Researcher: The target is the ribonuclease P protein component from a Parachlamydiaceae bacterium.

Target sequence: MIFSFPKAVRLRSRRDYKRMAKHFSRHEGNFLIIDEKISRLPEIRLGITVTKRFGDAHHRNRLKRIVREAFRLCYADLRKGIDINVRPLVKARLATVLEIQSELKKFFGS

Starting minibinder: DEDEEFEERARRQEEEMAAAEAAEDFDAMDAVGDKYGGTMFFELAPDGRLRPVRYEFDPDLAQ

Predicted starting complex, target first:
């Protein structure tokens, strides 16, 4: 399946990018901080923001893999109509897929 | 100045993301996000695979 990306990355200035950074609902867990924005789509969409302060590239890539796996495995149980942006806490470096699933369900279980 | 440097980096980011998208290389799209401090959003496709659908740049996470 071929996908087209929106032109969000075509914003021309720092001010334009900051204007797009709007209000969101924040959820704080033991492993993750998750920002929620209403999308009005019939789905939940997943973003993962991992900074260099979290760890080296191997830690960051592993975190992304386990969050994506957890998201896929519990997708049917999650509330729809939102975009979520997952930001790991340091404790998440050693988290398992099951622990991440539990936090996703804790905040967004339906 | 800062605005010009930001705009030049944003332009490079757009070029690299467009190339990764044209190649349908999702690992390359992740790498662009990691390089420039952006976030790729995914949806669950009907076949059970995650499909990239939106890229969001966070200037506070820029290198």
């Amino acid at each position: 399946m071929i996908f087209s990306f929106p032109k969000a990355v075509r914003l021309r200035s720092r001010r334009d990018y900051k204007r797009m950074a709007k209000h969101f609902s924040r959820h704080e867990g033991n492993f993750l901080i998750i920002d929620e924005k209403i999308s009005r789509l019939p789905e939940i969409r997943l973003g993962i923001t991992v900074t260099k302060r979290f760890g080296d590239a191997h830690h960051r890539n592993r975190l992304k893999r386990i969050v994506r796996e957890a998201f896929r495995l519990c997708y049917a149980d999650l509330r729809k109509g939102i975009d979520i942006n997952v930001r790991p806490l340091v404790k998440a470096r050693l988290a398992t897929v099951l622990e991440i699933q539990s936090e996703l369900k804790k905040f967004f279980g339906s | 100045d800062e605005d010009e440097e930001f705009e030049e980096r944003a332009r490079r980011q757009e070029e690299e993301m467009a190339a990764a998208e044209a190649a349908e290389d999702f690992d390359a799209m992740d790498a662009v996000g990691d390089k420039y401090g952006g976030t790729m959003f995914f949806e669950l496709a009907p076949d059970g695979r995650l499909r990239p659908v939106r890229y969001e740049f966070d200037p506070d996470l820029a290198q």

Modeller: Every structure and every effect on binding here is a computed prediction, not a measurement.

Researcher: Is the F41W candidate predicted to bind better, worse or the same as the starting design?

Modeller: Better, so it becomes the running best. In the binder's first strand, F41 lies against target L46, G47, D83 and N85. Tryptophan keeps these and also reaches R45 and I84, while binder M40 gains a backbone hydrogen bond with target I48. The larger ring probably covers this surface more fully and steadies the strand pairing.

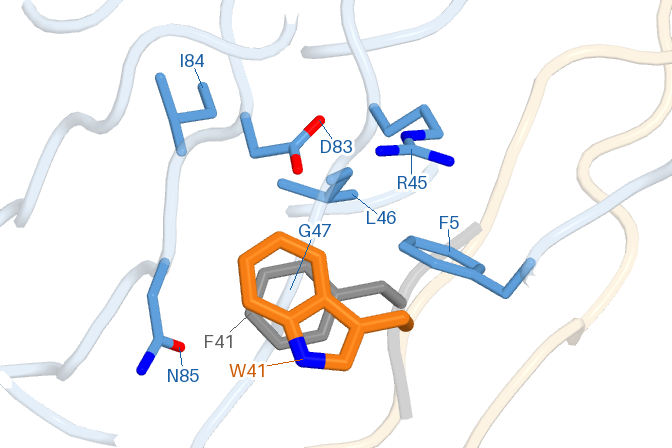
F41W near target R45, L46, G47, D83, I84 and N85, with the old side chain gray, the new one orange and target residues blue. These views use one predicted model apiece and draw its polar contacts as dashes; the text goes by what most predictions agree on, which may be fewer bonds.

Researcher: By your best estimate, does R54F strengthen, weaken or preserve binding?

Modeller: Weakens, by this estimate, so R54 stays. Arginine and phenylalanine at this second-strand position both touch target F5, but the pose shifts and binder D30 trades its salt bridge with target K64 for one with R68. A ring apparently cannot stand in for the long, charged side chain.

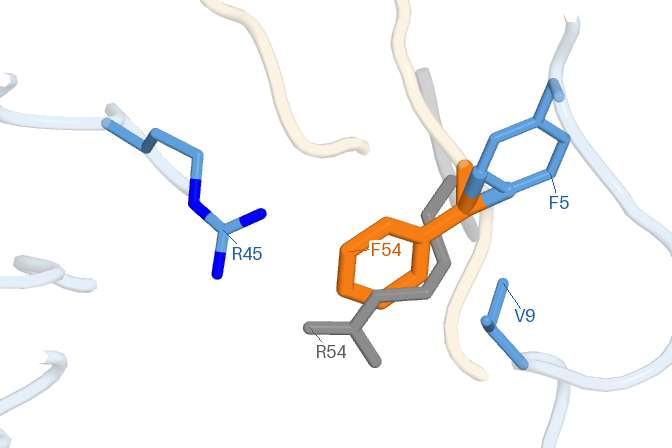
R54F beside target F5, V9 and R45.

Researcher: Good or bad for predicted binding: E43Y?

Modeller: Bad, and it is dropped. Binder E43, in the first strand, rests on target R45 close to the target's own E43. Tyrosine removes that like-charge pairing and still touches R45, yet the binder moves and its E14 loses a salt bridge to target R12. Glutamate may suit the neighboring arginine better.

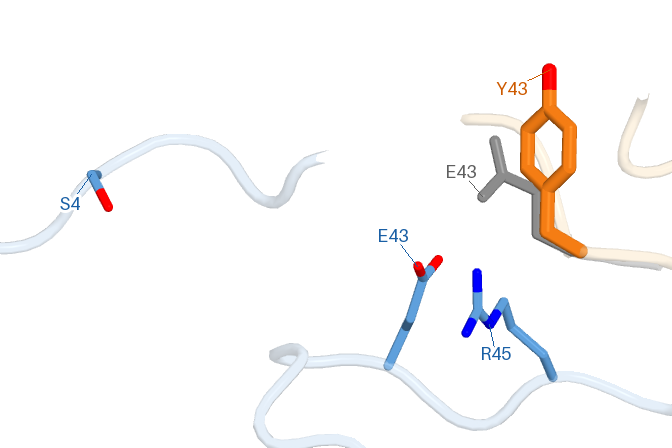
E43Y with target S4, E43 and R45.

Researcher: Judge F6D+F42M+F57Q: does modelled binding drop?

Modeller: Yes, steeply, and no reliable pose remains. Binder F6, in the first helix, covered target S13, R14 and Y17, and loop residue F57 also met Y17. Binder F42 paired its backbone with target L46 and leaned on I48 and R68. Stripping out these rings probably costs too much packing, though no single substitution can be blamed.

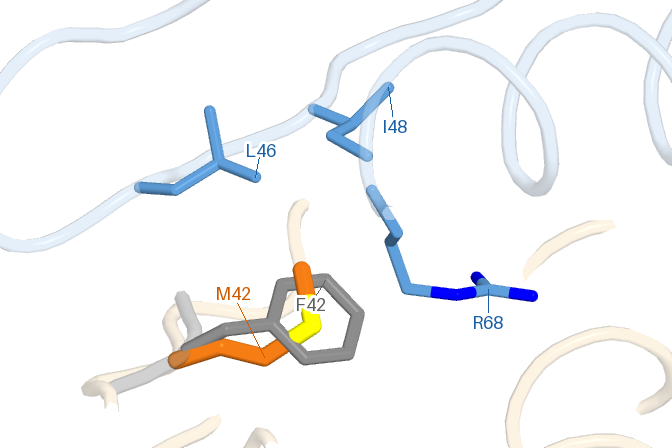
F42M with target L46, I48 and R68.

Researcher: Is E14F+T39F+L61Q expected to keep, gain or lose binding?

Modeller: Likely to lose a great deal, with the binder's placement again uncertain. Binder E14 formed salt bridges with target R10 and R12, and first-strand T39 sat on target G47 and hydrogen-bonded to T49. Phenylalanine can make neither kind of bond, which may explain it. Binder loop residue L61 only grazed the target.

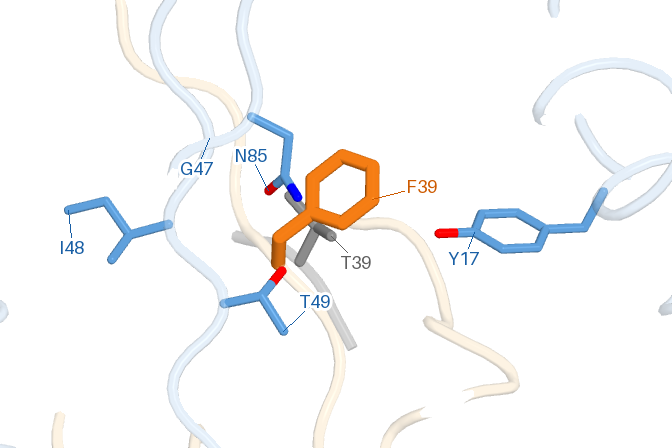
T39F among target Y17, G47, I48, T49 and N85.

Researcher: Is Q13K+E21A+F57L predicted to be better, worse or the same as the running best?

Modeller: Better, and all three carry forward. In the binder's first helix, A21 settles against target F5, where glutamate had no lasting contact, while K13 has no stable partner. Binder L57 keeps the contact with target Y17, and binder F26 now meets target R68. A small nonpolar residue plausibly suits F5, but the credit cannot be divided.

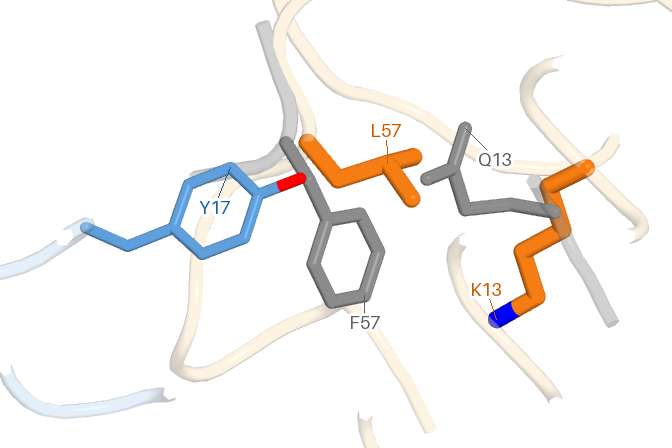
F57L and Q13K near target Y17.

Researcher: What is your estimate for E7D: stronger, weaker or preserved binding?

Modeller: Preserved, by this estimate, so the running best stands. E7, in the binder's first helix, rests on target R12, while the shorter aspartate only brushes R12 and S13. That contact seems to matter little.

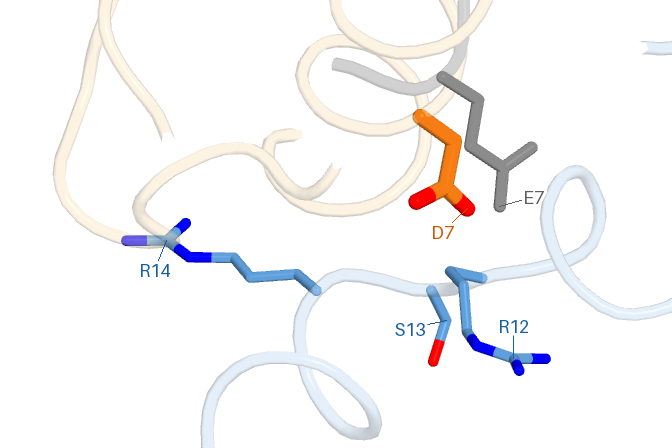
E7D beside target R12, S13 and R14.

Researcher: Is D34E+K35Q+R54I good or bad for binding in the model?

Modeller: Very bad. In the binder's second helix, position 34 keeps its salt bridge to target R60, and position 35 has no regular partner either way. Binder R54 lay near target R45, whereas isoleucine makes no lasting contact, and the pose shifts. Losing R54 is a suspect, given R54F, but is not isolated here.

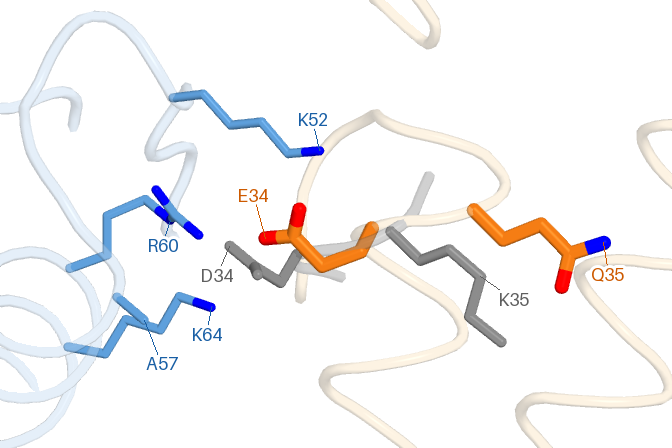
D34E and K35Q with target K52, A57, R60 and K64.

Researcher: Judge L44G+P59E: does predicted binding fall?

Modeller: Yes, sharply. Binder L44, in the first strand, packed against target Y75, and glycine offers only a backbone hydrogen bond there. Binder loop residue P59 lay on target Y17 and K18, which glutamate fails to hold. The binder repositions, probably because nonpolar contacts vanish at two separate sites.

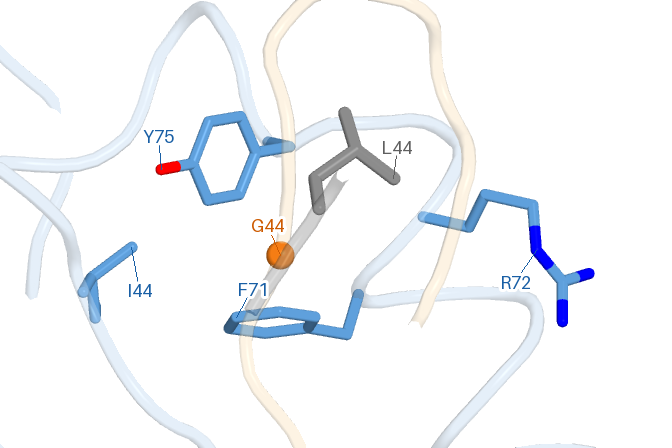
L44G with target I44, F71, R72 and Y75.

Researcher: Should I expect R54G to keep, gain or lose binding?

Modeller: Likely to lose it. Glycine ends the like-charge encounter with target R45 but merely skims target F3, S4 and F5, and binder E14 loses its hydrogen bond to target Y17. Any relief from repulsion seems outweighed, and glycine may also loosen the strand.

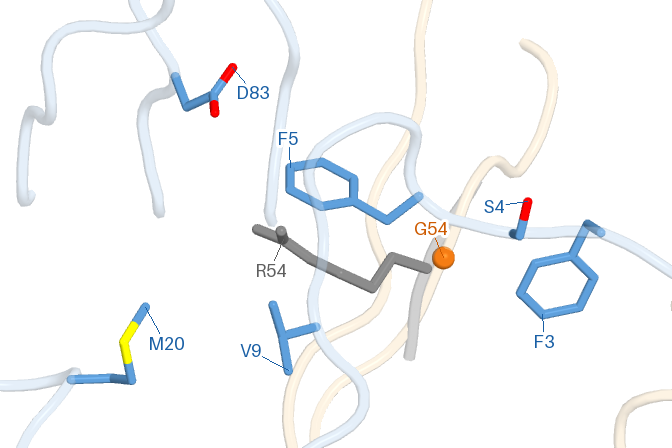
R54G near target F3, S4, F5, V9, M20 and D83.

Researcher: Does D30E come out better, worse or the same in the prediction?

Modeller: Far worse. D30, in the binder's second helix, nestles against target K64, with a backbone hydrogen bond there and a salt bridge to target R68. Glutamate hardly reaches either, and binder F26 leaves R68. The charge is unchanged, so the extra length probably spoils a close fit.

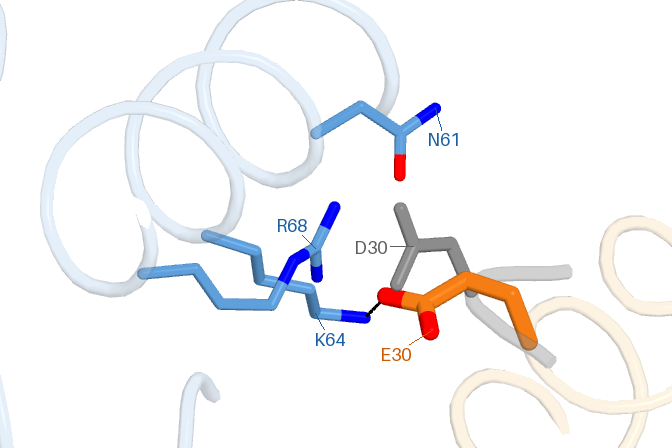
D30E with target N61, K64 and R68.

Researcher: Would you estimate that A21L+D30E strengthens, weakens or preserves binding?

Modeller: Weakens greatly, by this estimate. Binder L21 touches target F5 as alanine did. This time E30 keeps the salt bridge to target R68, but the backbone hydrogen bond with K64 is again missing. The pose shifts, and binder F6 leaves target S13, R14 and Y17. Leucine evidently does not rescue D30E.

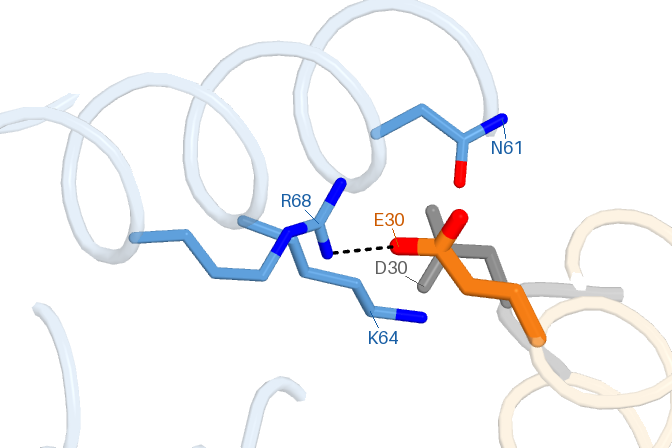
D30E, from A21L+D30E, beside target N61, K64 and R68.

Researcher: Good or bad for computed binding: A10L+F26Y+L44Y?

Modeller: Bad. Binder L10 meets target Y17 more fully than alanine, and Y44 adds target R72 to its contact with Y75. However, binder Y26 loses phenylalanine's hold on target R68, and binder E14 and L57 lose their contacts with Y17. The added bulk may displace useful contacts, though the three effects cannot be separated.

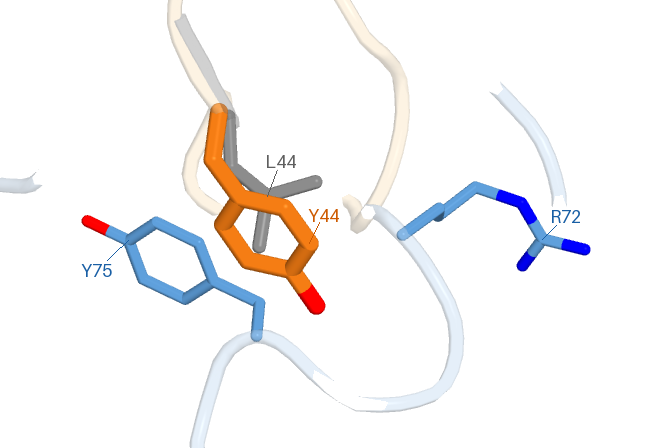
L44Y with target R72 and Y75.

Researcher: Judge D60N: does binding drop in the model?

Modeller: No, it holds about steady, and the running best keeps D60. This binder loop residue has no consistent partner, and asparagine only grazes target K18, so its charge appears unimportant.

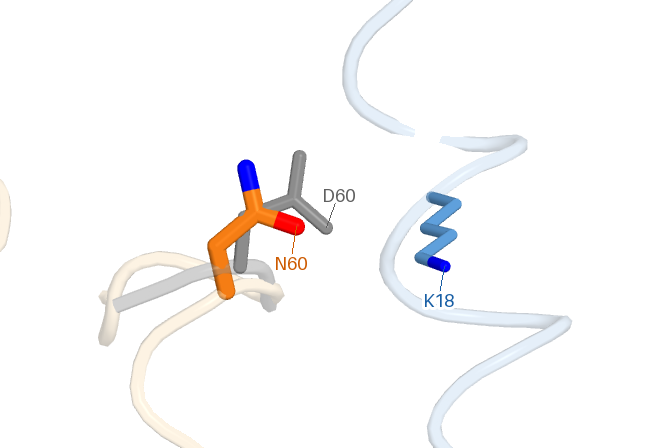
D60N near target K18.

Researcher: Is R54Y expected to keep, gain or lose binding?

Modeller: Likely to lose it heavily. Tyrosine leaves the neighborhood of target R45 and just brushes target A8. The pose moves, and binder P59 parts from target K18. In the starting design R54 forms a salt bridge with target D83, which none of its replacements could make. That may matter, although the bridge is not seen in the running best.

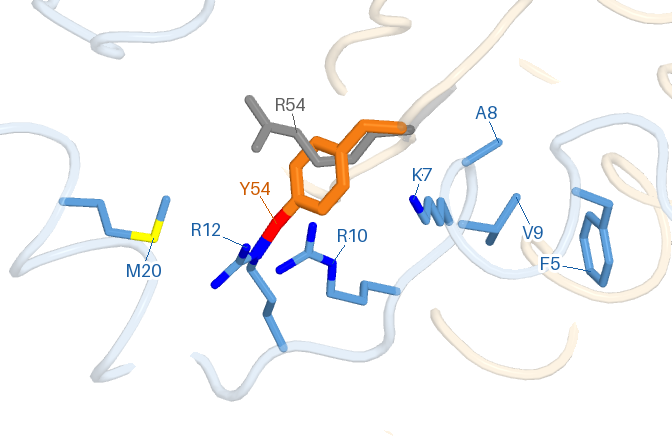
R54Y among target F5, K7, A8, V9, R10, R12 and M20.

Researcher: Is E2A predicted to be better, worse or the same?

Modeller: About the same, so it is not adopted. E2, at the start of the binder's first helix, only grazes target R14, and alanine has no stable contact. There seems to be little to lose here.

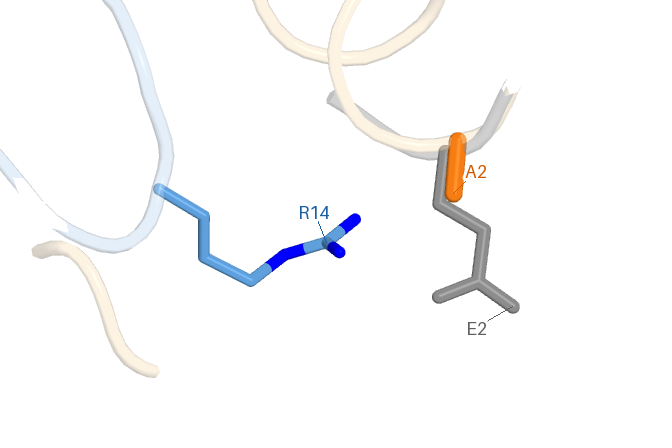
E2A beside target R14.

Researcher: In your estimate, does F6L+A18I+L57Y strengthen, weaken or preserve binding?

Modeller: Weakens, by this estimate. Binder F6 spanned target S13, R14 and Y17, but in the shifted pose leucine only skims target R10. Binder I18 loses alanine's faint contact with target F3 and F5, and Y57 leaves target Y17 to graze V9. The Y17 patch probably favors the earlier shapes, though no substitution is isolated.

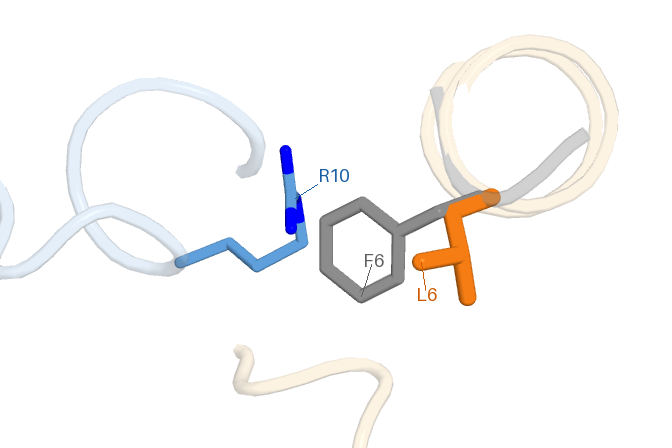
F6L near target R10, with the old binder laid onto the new pose.

Researcher: Is R9M+D30E good or bad for predicted binding?

Modeller: Very bad. Methionine removes binder R9's positive charge from beside target R14 but finds no partner. Binder E30 forms salt bridges with target K64 and R68, yet again lacks the backbone hydrogen bond, and binder F26 leaves R68. Charge pairing apparently cannot replace aspartate's fit.

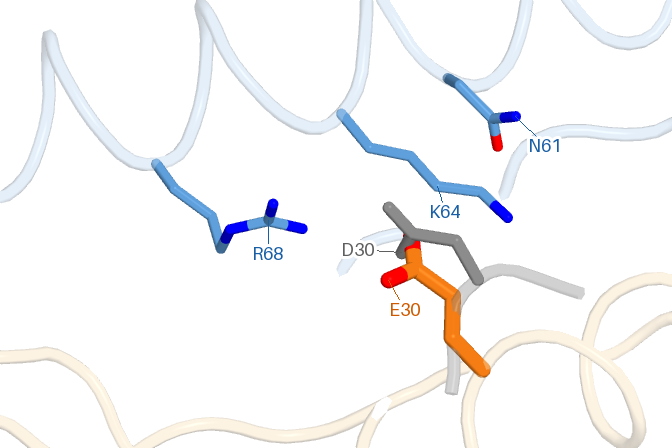
D30E, from R9M+D30E, with target N61, K64 and R68.

Researcher: Judge E14D+G33Q: does modelled binding drop?

Modeller: No, it climbs, and both substitutions are kept. Binder D14 gives up glutamate's hydrogen bond to target Y17 and only brushes R12. In the binder's second helix, G33 scarcely touched target K64, whereas glutamine hydrogen-bonds to K64 and to the backbone of target I48. Those bonds plausibly drive the gain, but Q33 is never assessed alone.

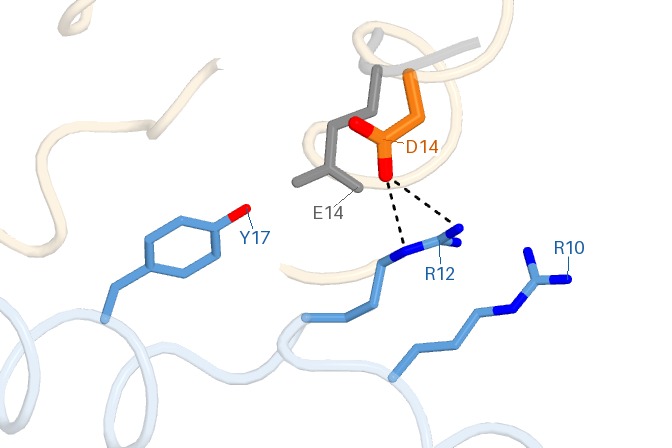
E14D with target R10, R12 and Y17.

Researcher: Which design is best overall, and what does this target want?

Modeller: The best carries Q13K+E14D+E21A+G33Q+F41W+F57L. It has a confidently modelled interface and is predicted to bind far better than the start.

Its sequence: DEDEEFEERARRKDEEMAAAAAAEDFDAMDAVQDKYGGTMWFELAPDGRLRPVRYELDPDLAQ

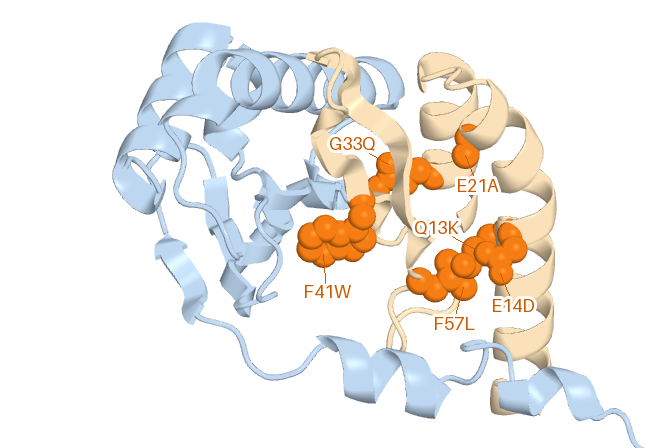
The whole final complex, with the target pale blue, the binder pale orange and side chains that differ from the start as orange spheres.

The predictions favor a binder strand that pairs with target L46 and I48 through M40 and F42. It carries a small polar T39 by target T49, a large aromatic W41 over target R45 to G47 and D83 to N85, and a nonpolar L44 on target Y75.

Against the target's basic R60, K64 and R68, they favor acidic binder D30 and D34, hydrogen-bonding Q33, and nonpolar F26 and L50 on R68. Around target R14 and Y17, they favor an aromatic F6 and a proline at binder position 59. Many of these preferences rest on contacts and combined substitutions; W41 is the one gain shown alone.

They disfavor lengthening D30, replacing R54, putting tyrosine at binder position 43, or removing several packing residues at once. Like charges at binder E43 and R54 look like flaws, yet every replacement tried lowers predicted binding. Binder positions 2, 7 and 60 tolerate the substitutions tried.